A binder at this site has to cover exposed aliphatic side chains and a strand edge whose backbone offers hydrogen bonds, while accommodating the acidic and basic residues on the surrounding helices and loops. The target is a polymerase beta nucleotidyltransferase domain-containing protein from unclassified Candidatus Margulisiibacteriota, and the binder is a nanobody. All structures and changes in binding described here come from computation, not experiment.

Target sequence: MTRQQYLEIIKNKIKKYNVLSVYIFGSYAKGTDQENSDIDLLMILDDDQQTEQVVNALSIELFPREYPIDILAYTRNQIKSKLKWNTFFQSIKKEGILIYGQDVIRVD

Starting nanobody: QVQLQESGGGLVQAGGSLRLSCAASGSDDDIKHSGWYRQAPGKQREFVAISLKRLIFYAGSVKGRFTISRDNAKNTVYLQMNSLEPEDTAVYYCNVFYENENYWGQGTQVTVSA

Predicted structure:
């Protein structure tokens, strides 16, 4: 199974969790990825959702992992708060690439 | 300072095809990634297609119908849109990532009539 195929499986699995958007970040977004690089994903959920429960359920569905992958999940309000002063999330706003759903980070 | 010029939009009947072009000027061929997004009236801008170094992604609603490609000699990104549906009606935006900056086109209107 290729990384491309694995990510398509993940995108299909997240549909049932009503995920608003998914961004790829880190080395894949910067174009500096190598063969062993982790795939870094940020999921954004609506504010009425329990992010920990969604990540736990998805992690169970993905066990065992085919590729090294990191999944972070936050609600829309949590991201808005993080973007104000957290340099890690500001870097995702700059370099993150929307690969699923709507662009909720760069909304004017 | 990269400038993007989009073309190829217009009015087409359902089932038809269009090819969008995005010519990048002011950059060399070291664009790290490129893509297409769209925004329909009253909706948020959404992902359509993105080309990274090792990966290509399509929105589920366009997979199998749309194809992103790039001509490095012309420094141009394309979106081939086949089997168009009225739900594809939107303003389509080109995006490139070059020298740690995102650049956006001004958008081109695609209208698909029933």
């Amino acid at each position: 199974m290729t990384r491309q195929q694995y990510l398509e499986i993940i995108k299909n699995k997240i549909k049932k969790y009503n995920v608003l958007s998914v961004y790829i970040f880190g080395s894949y977004a910067k174009g500096t990825d190598q063969e062993n690089s982790d795939i870094d994903l940020l999921m954004i959920l609506d504010d009425d959702q329990q992010t920990e429960q969604v990540v736990n359920a998805l992690s169970i569905e993905l066990f065992p992992r085919e590729y090294p992958i990191d999944i972070l999940a936050y609600t829309r309000n949590q991201i808005k708060s993080k973007l104000k002063w957290n340099t890690f999330f500001q870097s995702i706003k700059k370099e993150g690439i929307l690969i699923y759903g709507q662009d909720v980070i760069r909304v004017d | 300072q990269v400038q993007l010029q989009e073309s190829g939009g217009g009015l087409v009947q359902a089932g038809g095809s269009l090819r969008l072009s995005c010519a990048a000027s002011g950059s060399d061929d070291d664009i790290k990634h490129s893509g297409w997004y769209r925004q329909a009236p009253g909706k948020q801008r959404e992902f359509v297609a993105i080309s990274l170094k090792r990966l290509i992604f399509y929105a589920g609603s366009v997979k199998g119908r749309f194809t992103i490609s790039r001509d490095n000699a012309k420094n141009t990104v394309y979106l081939q849109m086949n089997s168009l549906e009225p739900e594809d009606t939107a303003v389509y935006y080109c995006n490139v990532f070059y020298e740690n900056e995102n650049y956006w086109g001004q958008g081109t209107q695609v209208t698909v009539s029933a």

Numbering is sequential along each chain, not by an antibody scheme. Initially, the nanobody's framework pairs its backbone with target G101 and D103, CDR2 spans the target's first helix and nonpolar strand residues, and CDR3 lies by target K94 and E95. Mutations are always in the binder, and each variant is compared with the parent, the best design up to that point.

L52->V + K53->R + N100->M sends computed binding sharply down. In the parent's CDR2, L52 rests on target I24 and I97 and K53 hydrogen-bonds to the backbone of target D33, while N100 in CDR3 only grazes the target. Valine may be too short for that nonpolar surface, but the variant has no reliable modelled pose in which to check.

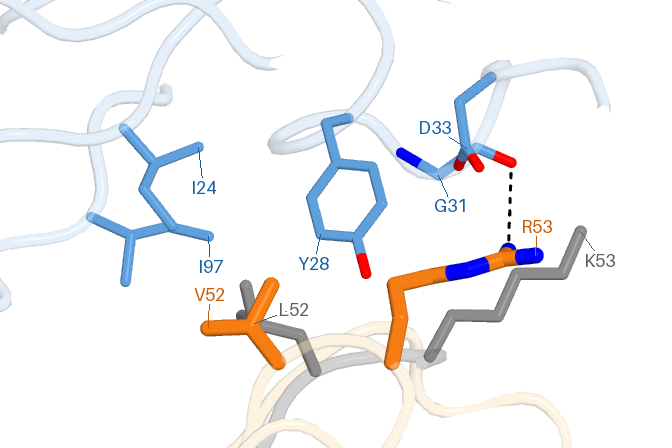
K53->R and L52->V near target I24, Y28, D33 and I97, with old side chains gray, new ones orange and target residues blue. Here and below, any dashes link polar atoms that lie close in one sampled model; the text counts only contacts that most of the models share.

H33->M + I50->W is much less likely to bind, by the model. Both original residues, in CDR1 and CDR2 respectively, contact target I97, and H33 also hydrogen-bonds to the backbone of target A29. Methionine cannot supply that bond and tryptophan adds bulk, but with the placement uncertain, neither can be singled out.

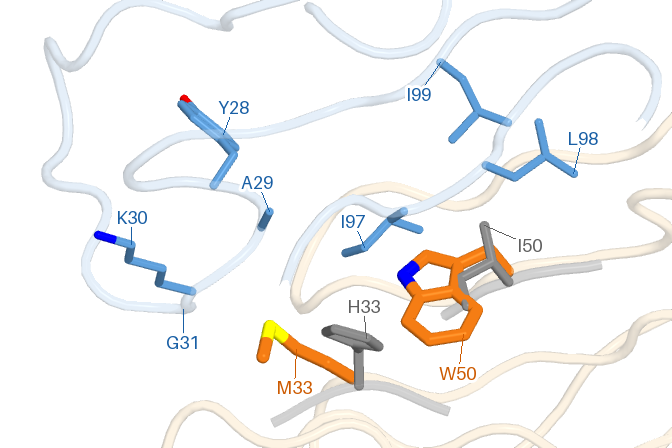
H33->M and I50->W near target A29, I97 and I99.

For L52->V + I56->L, predicted affinity is far lower. Binder I56 bonds to target Q4 through its backbone, which leucine could in principle also do. No dependable complex emerges, though the recurrence of valine at 52 casts suspicion on shortening that side chain.

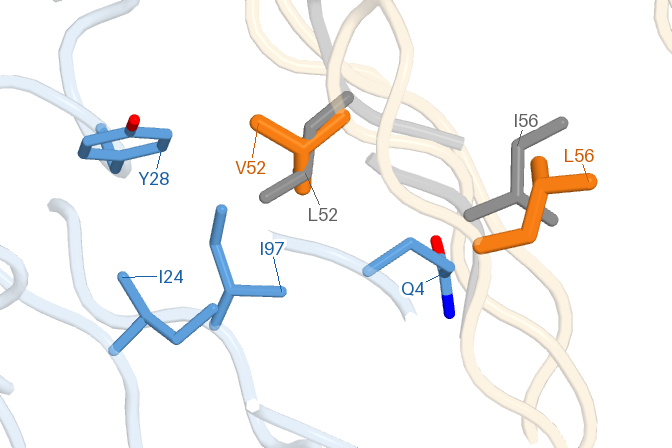
L52->V and I56->L with target Q4, I24, Y28 and I97.

L52->F + N102->I scores below the parent in the model. It puts a rigid ring where leucine meets target I24 and I97, and removes the CDR3 amide that hydrogen-bonds to the backbone of target K94. Either could matter, and the binding geometry is unresolved.

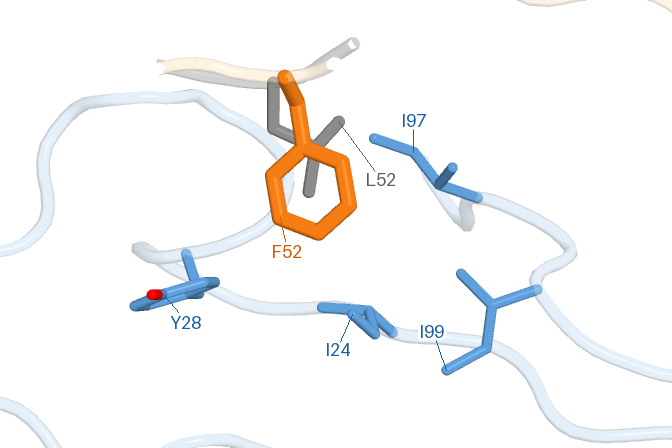
L52->F beside target I24, Y28, I97 and I99.

I50->L + R54->E + N100->G is predicted to stabilize the complex and becomes the parent. L50 keeps the contact with target I97, and G100 remains peripheral. In CDR2, position 54 gives up its salt bridge to target D33 and lies loosely by target R3 and Q4, where a negative charge may suit the nearby arginine. Binder K53 now lies against target D33, and binder H33 and Y37 gain hydrogen bonds to the target backbone, although L52 loses contact with target I97. No single mutation can be credited.

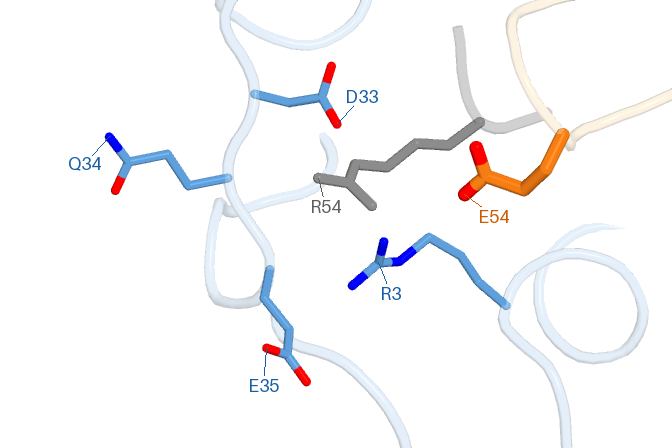
R54->E among target R3, D33, Q34 and E35.

With Y58->E + N102->E, computed binding goes down steeply, and the model cannot place the nanobody with confidence. Y58 in CDR2 bonds to target K11 through its backbone, and N102 to the backbone of target K94. Glutamate cannot donate a side-chain hydrogen bond as asparagine does, and nearby lysines evidently do not guarantee a benefit from added acids.

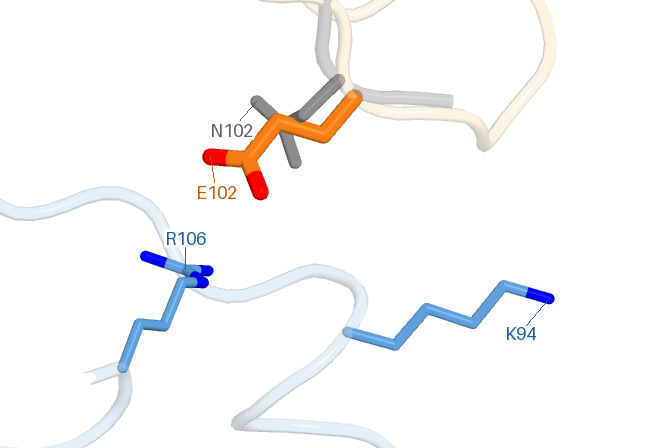
N102->E near target K94 and R106.

K53->R + F57->L scores far above the parent in the model and is carried forward. R53 retains the lysine's salt bridge to target D33 and also lies against target Y28. At 57 in CDR2, leucine keeps only target I99 of the phenylalanine's partners L7, I24 and I99. Binder L52 now touches target Y28 and I97, while H33 loses its hydrogen bonds to the target backbone. The smaller residue may let CDR2 settle differently, though the mutations are not tested separately. The outcome also suggests that K53->R alone did not cause the first variant's decline.

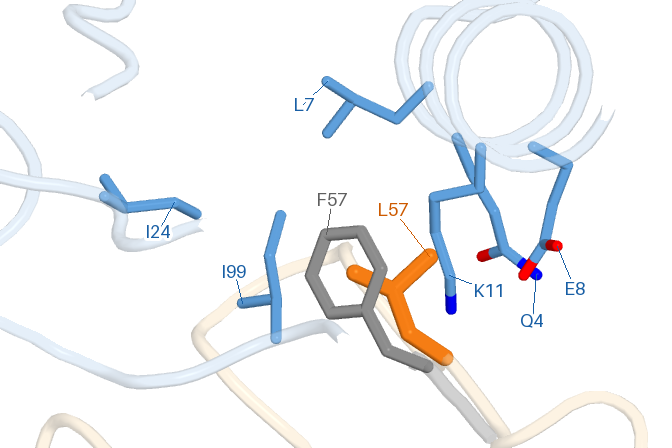
F57->L with target L7, K11, I24 and I99.

L50->Q + R53->L is predicted to destabilize the complex severely. No trustworthy pose remains, but both changes oppose the parent's chemistry: a polar amide replaces the leucine on target I97, and a hydrocarbon replaces the cation paired with target D33.

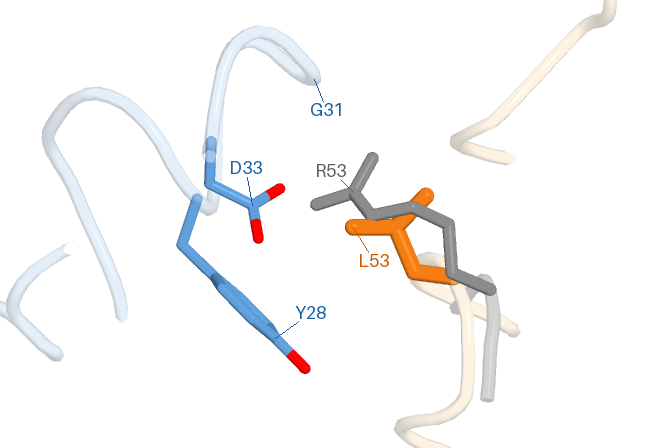
R53->L near target Y28, G31 and D33.

Predicted affinity is much lower for L55->A + L57->Y + F97->V. In CDR2, L55 fits among target R3, Q4, L7 and Y28, whereas alanine reaches only Q4. Y57 leaves target I99 for Q4, L7 and E8, and in CDR3, V97 trades the phenylalanine's contacts with target A29, K30 and E95 for target I97. The parent's salt bridge from E54 to target R3 and backbone bond from Y58 to target K11 also disappear, suggesting a wider disturbance of CDR2.

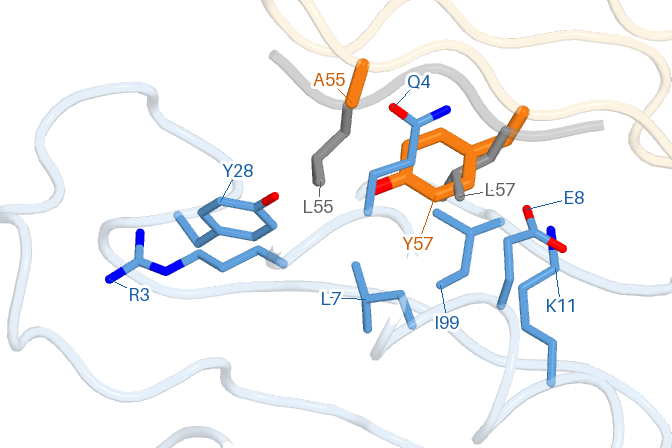
L57->Y and L55->A among target R3, Q4, L7, E8, Y28 and I99.

D30->N + L50->I leaves computed binding essentially unchanged, so the parent stays. Position 30 in CDR1 has no persistent target contact with either residue. Isoleucine at 50 only brushes target I97 and I99, so leucine's closer fit appears to matter little here.

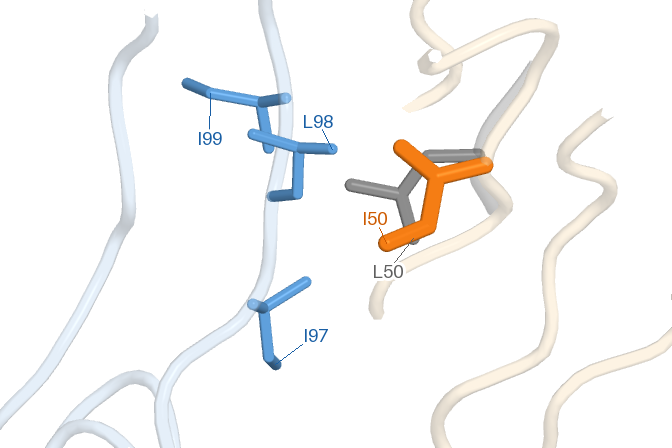
L50->I beside target I97, L98 and I99.

K32->N + F97->R scores about level with the parent and is not kept. Position 32 in CDR1 makes no lasting target contact before or after. R97 replaces aromatic packing with hydrogen bonds to the backbone of target A29 and E95 and contact with target I97, apparently an even exchange.

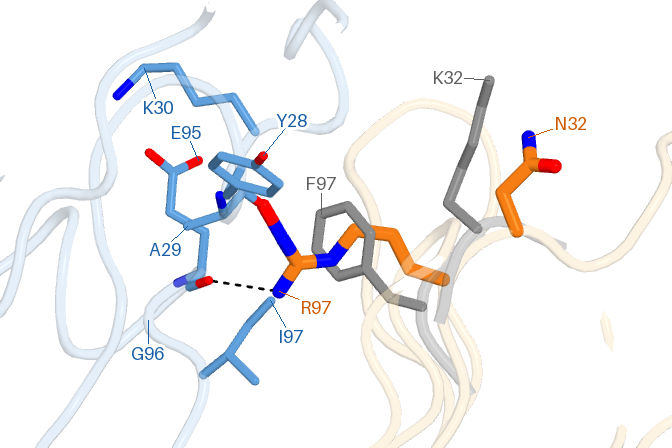
F97->R and K32->N with target A29, K30, E95 and I97.

H33->A + F97->R is more likely to bind, by the model, and becomes the parent. H33 had come to touch target I97 only lightly, and alanine makes no regular contact. R97 lies along target I97 and hydrogen-bonds to the backbone of target E95 and G96, despite the like charge of target R106 nearby. Since F97->R gave no gain alongside K32->N, removing the histidine plausibly contributes, perhaps by making room for the arginine.

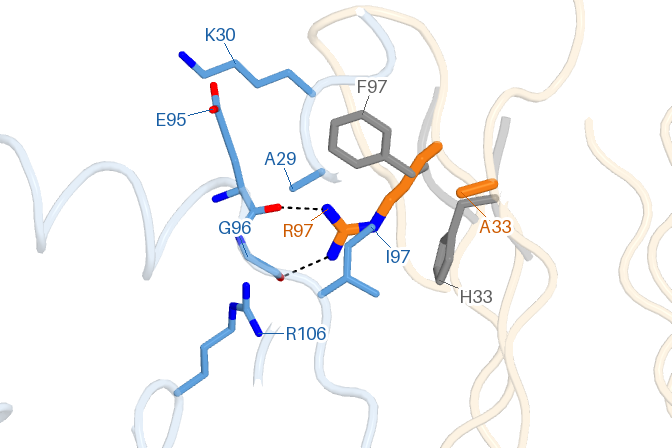
F97->R and H33->A with target E95, G96, I97 and R106.

R53->Y + E54->L brings a large drop in computed binding. Y53 lies against target G31 and D33 but cannot form the arginine's salt bridge. L54 merely grazes target Q4, where glutamate paired with target R3 and hydrogen-bonded to target Y28. Losing these charge pairs is the likely cost, and a new bond from binder R97 to the backbone of target A29 does not offset it.

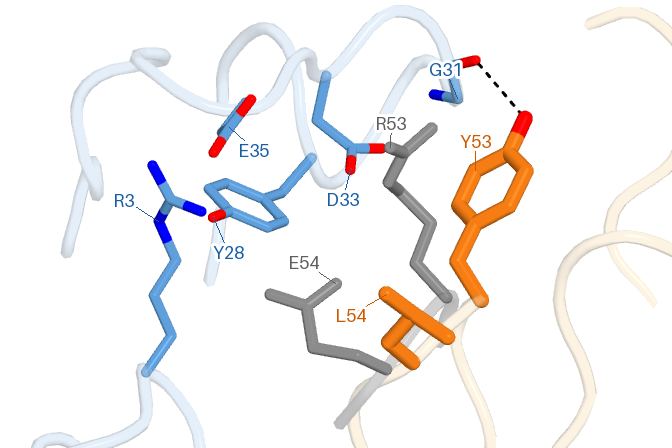
R53->Y and E54->L near target R3, Y28, G31 and D33.

For L50->Y + R97->K, predicted affinity is about the same, and the parent is retained. Y50 still contacts target I97, so a ring can fit here. K97 keeps the contact with target I97 and the bond to the E95 backbone, but loses both the bond to target G96 and the close approach to target R106. Framework contacts shift away from target Q102 toward D103, V107 and D108, with no evident net benefit.

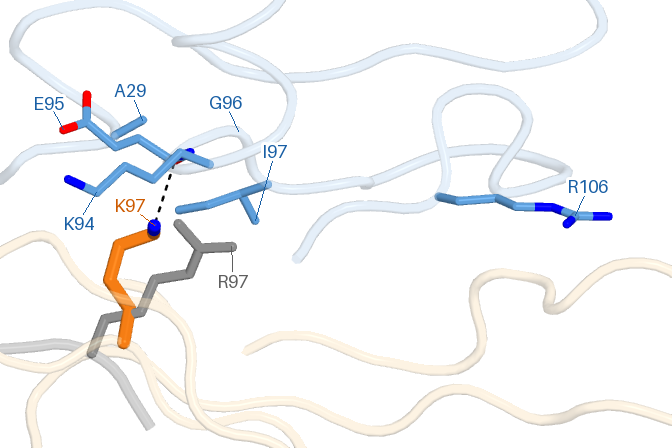
R97->K near target E95, G96, I97 and R106.

L50->P + Y58->F is far less likely to bind, by the model, which finds no convincing arrangement of the chains. Phenylalanine could still make the backbone bond to target K11. Proline, which lacks an amide hydrogen and constrains the backbone, is the stronger suspect and may distort the start of CDR2, though its effect is not isolated.

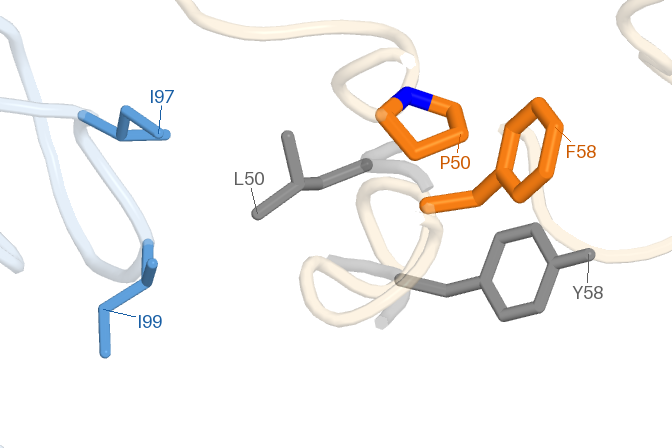
Y58->F and L50->P, with target I97 and I99.

Y58->N + R97->Y is predicted to leave the stability of the complex much as it was and is not adopted. N58 preserves the backbone bond to target K11, so the ring appears dispensable. Y97 contacts target A29, K30, E95 and I97 and hydrogen-bonds to the E95 backbone, combining features of the earlier phenylalanine and arginine.

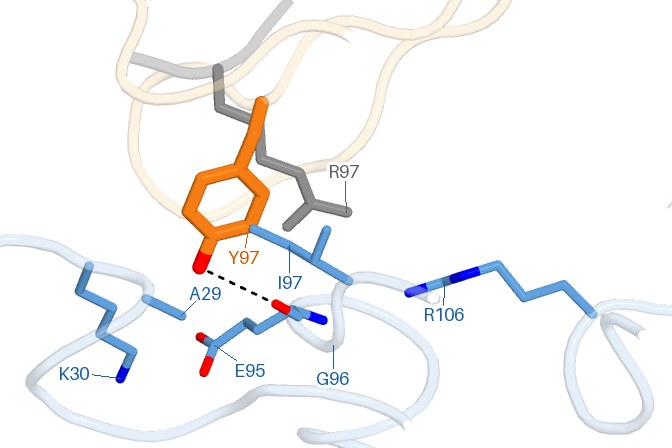
R97->Y among target A29, K30, E95 and I97.

R53->Y + L55->H + Y58->D scores far below the parent in the model. Y53 touches target Y28 in place of pairing with target D33, H55 retains only target Q4 of the leucine's partners, and E54 loses its salt bridge to target R3. D58 keeps the backbone bond to target K11, so the visible losses center on positions 53 to 55, although the added charge may also cost something.

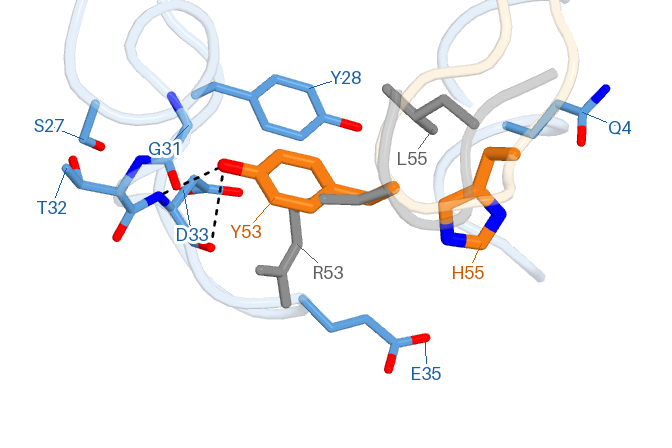
R53->Y and L55->H near target Q4, Y28 and D33.

Computed binding goes down with R53->H + E54->Y. H53 hydrogen-bonds to target D33, and Y54 to target R3 and Y28, so the partners remain but the salt bridges are gone. The decline is smaller than with R53->Y + E54->L, consistent with neutral hydrogen bonds partly substituting for charge pairs.

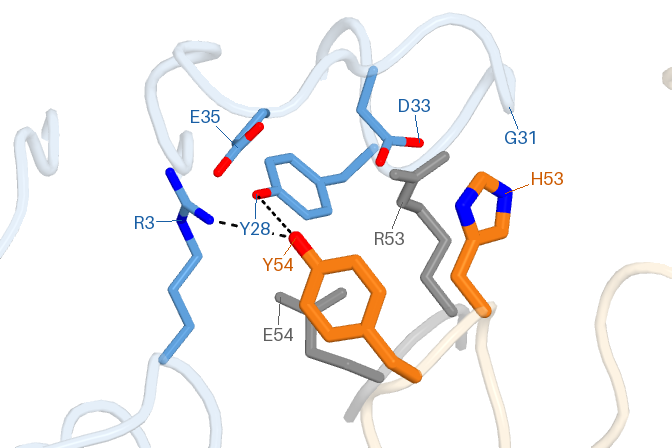
R53->H and E54->Y with target R3, Y28 and D33.

L50->F + L55->H is predicted to destabilize the complex strongly. F50 contacts target I97 and I99. H55 hydrogen-bonds to target Y28 and the Q4 backbone but no longer reaches target L7, while E54 loses its bonds to target R3 and Y28. Because tyrosine is tolerated at 50 in another variant, histidine at 55 is the likelier cause, perhaps by displacing its neighbor.

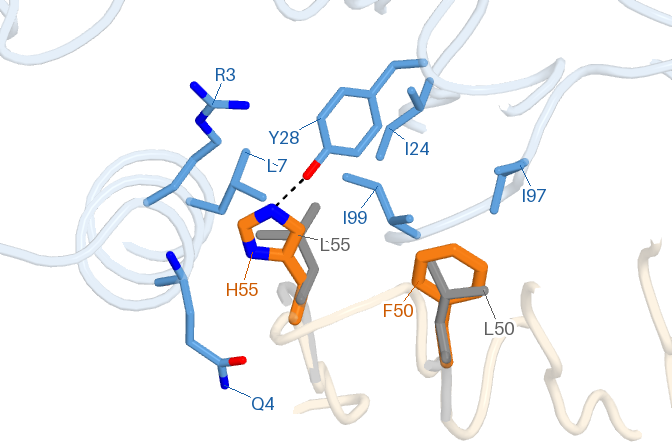
L55->H and L50->F among target R3, Q4, L7, Y28, I97 and I99.

The best design overall carries H33->A + I50->L + K53->R + R54->E + F57->L + F97->R + N100->G. Its predicted affinity is far higher than that of the starting nanobody, and its interface is modelled with confidence.

Final nanobody: QVQLQESGGGLVQAGGSLRLSCAASGSDDDIKASGWYRQAPGKQREFVALSLRELILYAGSVKGRFTISRDNAKNTVYLQMNSLEPEDTAVYYCNVRYEGENYWGQGTQVTVSA

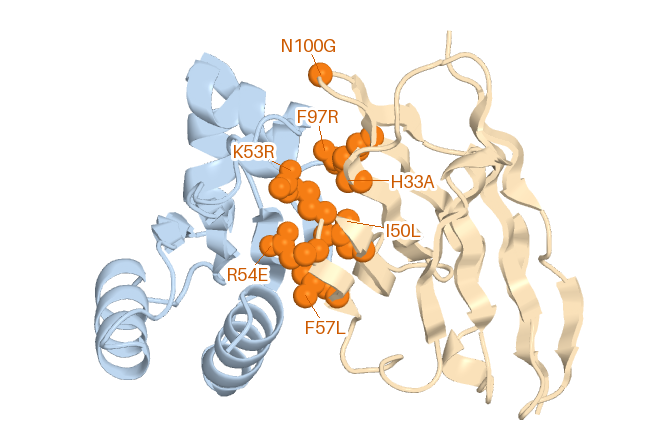
The final complex, with the target pale blue, the binder pale orange and side chains that differ from the start as orange spheres.

Against this target, the predictions favor a nonpolar CDR2 core flanked by complementary charges. Leucine at binder 55 covers target R3, Q4, L7 and Y28, leucine at 52 covers target Y28 and I97, and leucine at 57 rests on target I99. Position 50, on target I97, accommodates leucine, isoleucine or tyrosine. Arginine at 53 pairs with target D33 and glutamate at 54 with target R3. At 97, arginine, lysine or tyrosine can lie along target I97 while bonding to the E95 backbone, and the preferred arginine is accompanied by a small residue at 33. Framework residues Y37, R45 and F47 hold the target segment from L98 to D103, and K63 pairs with target E8, but these positions are never varied.

The predictions disfavor variants that remove the charges at 53 and 54, replace leucine at 52 or 55, put glutamine, proline or tryptophan at 50, put an acid at 58, or give up asparagine at 102. Each of these changes is tested only alongside others, so the case is strongest where the pattern recurs, at binder positions 52 to 55.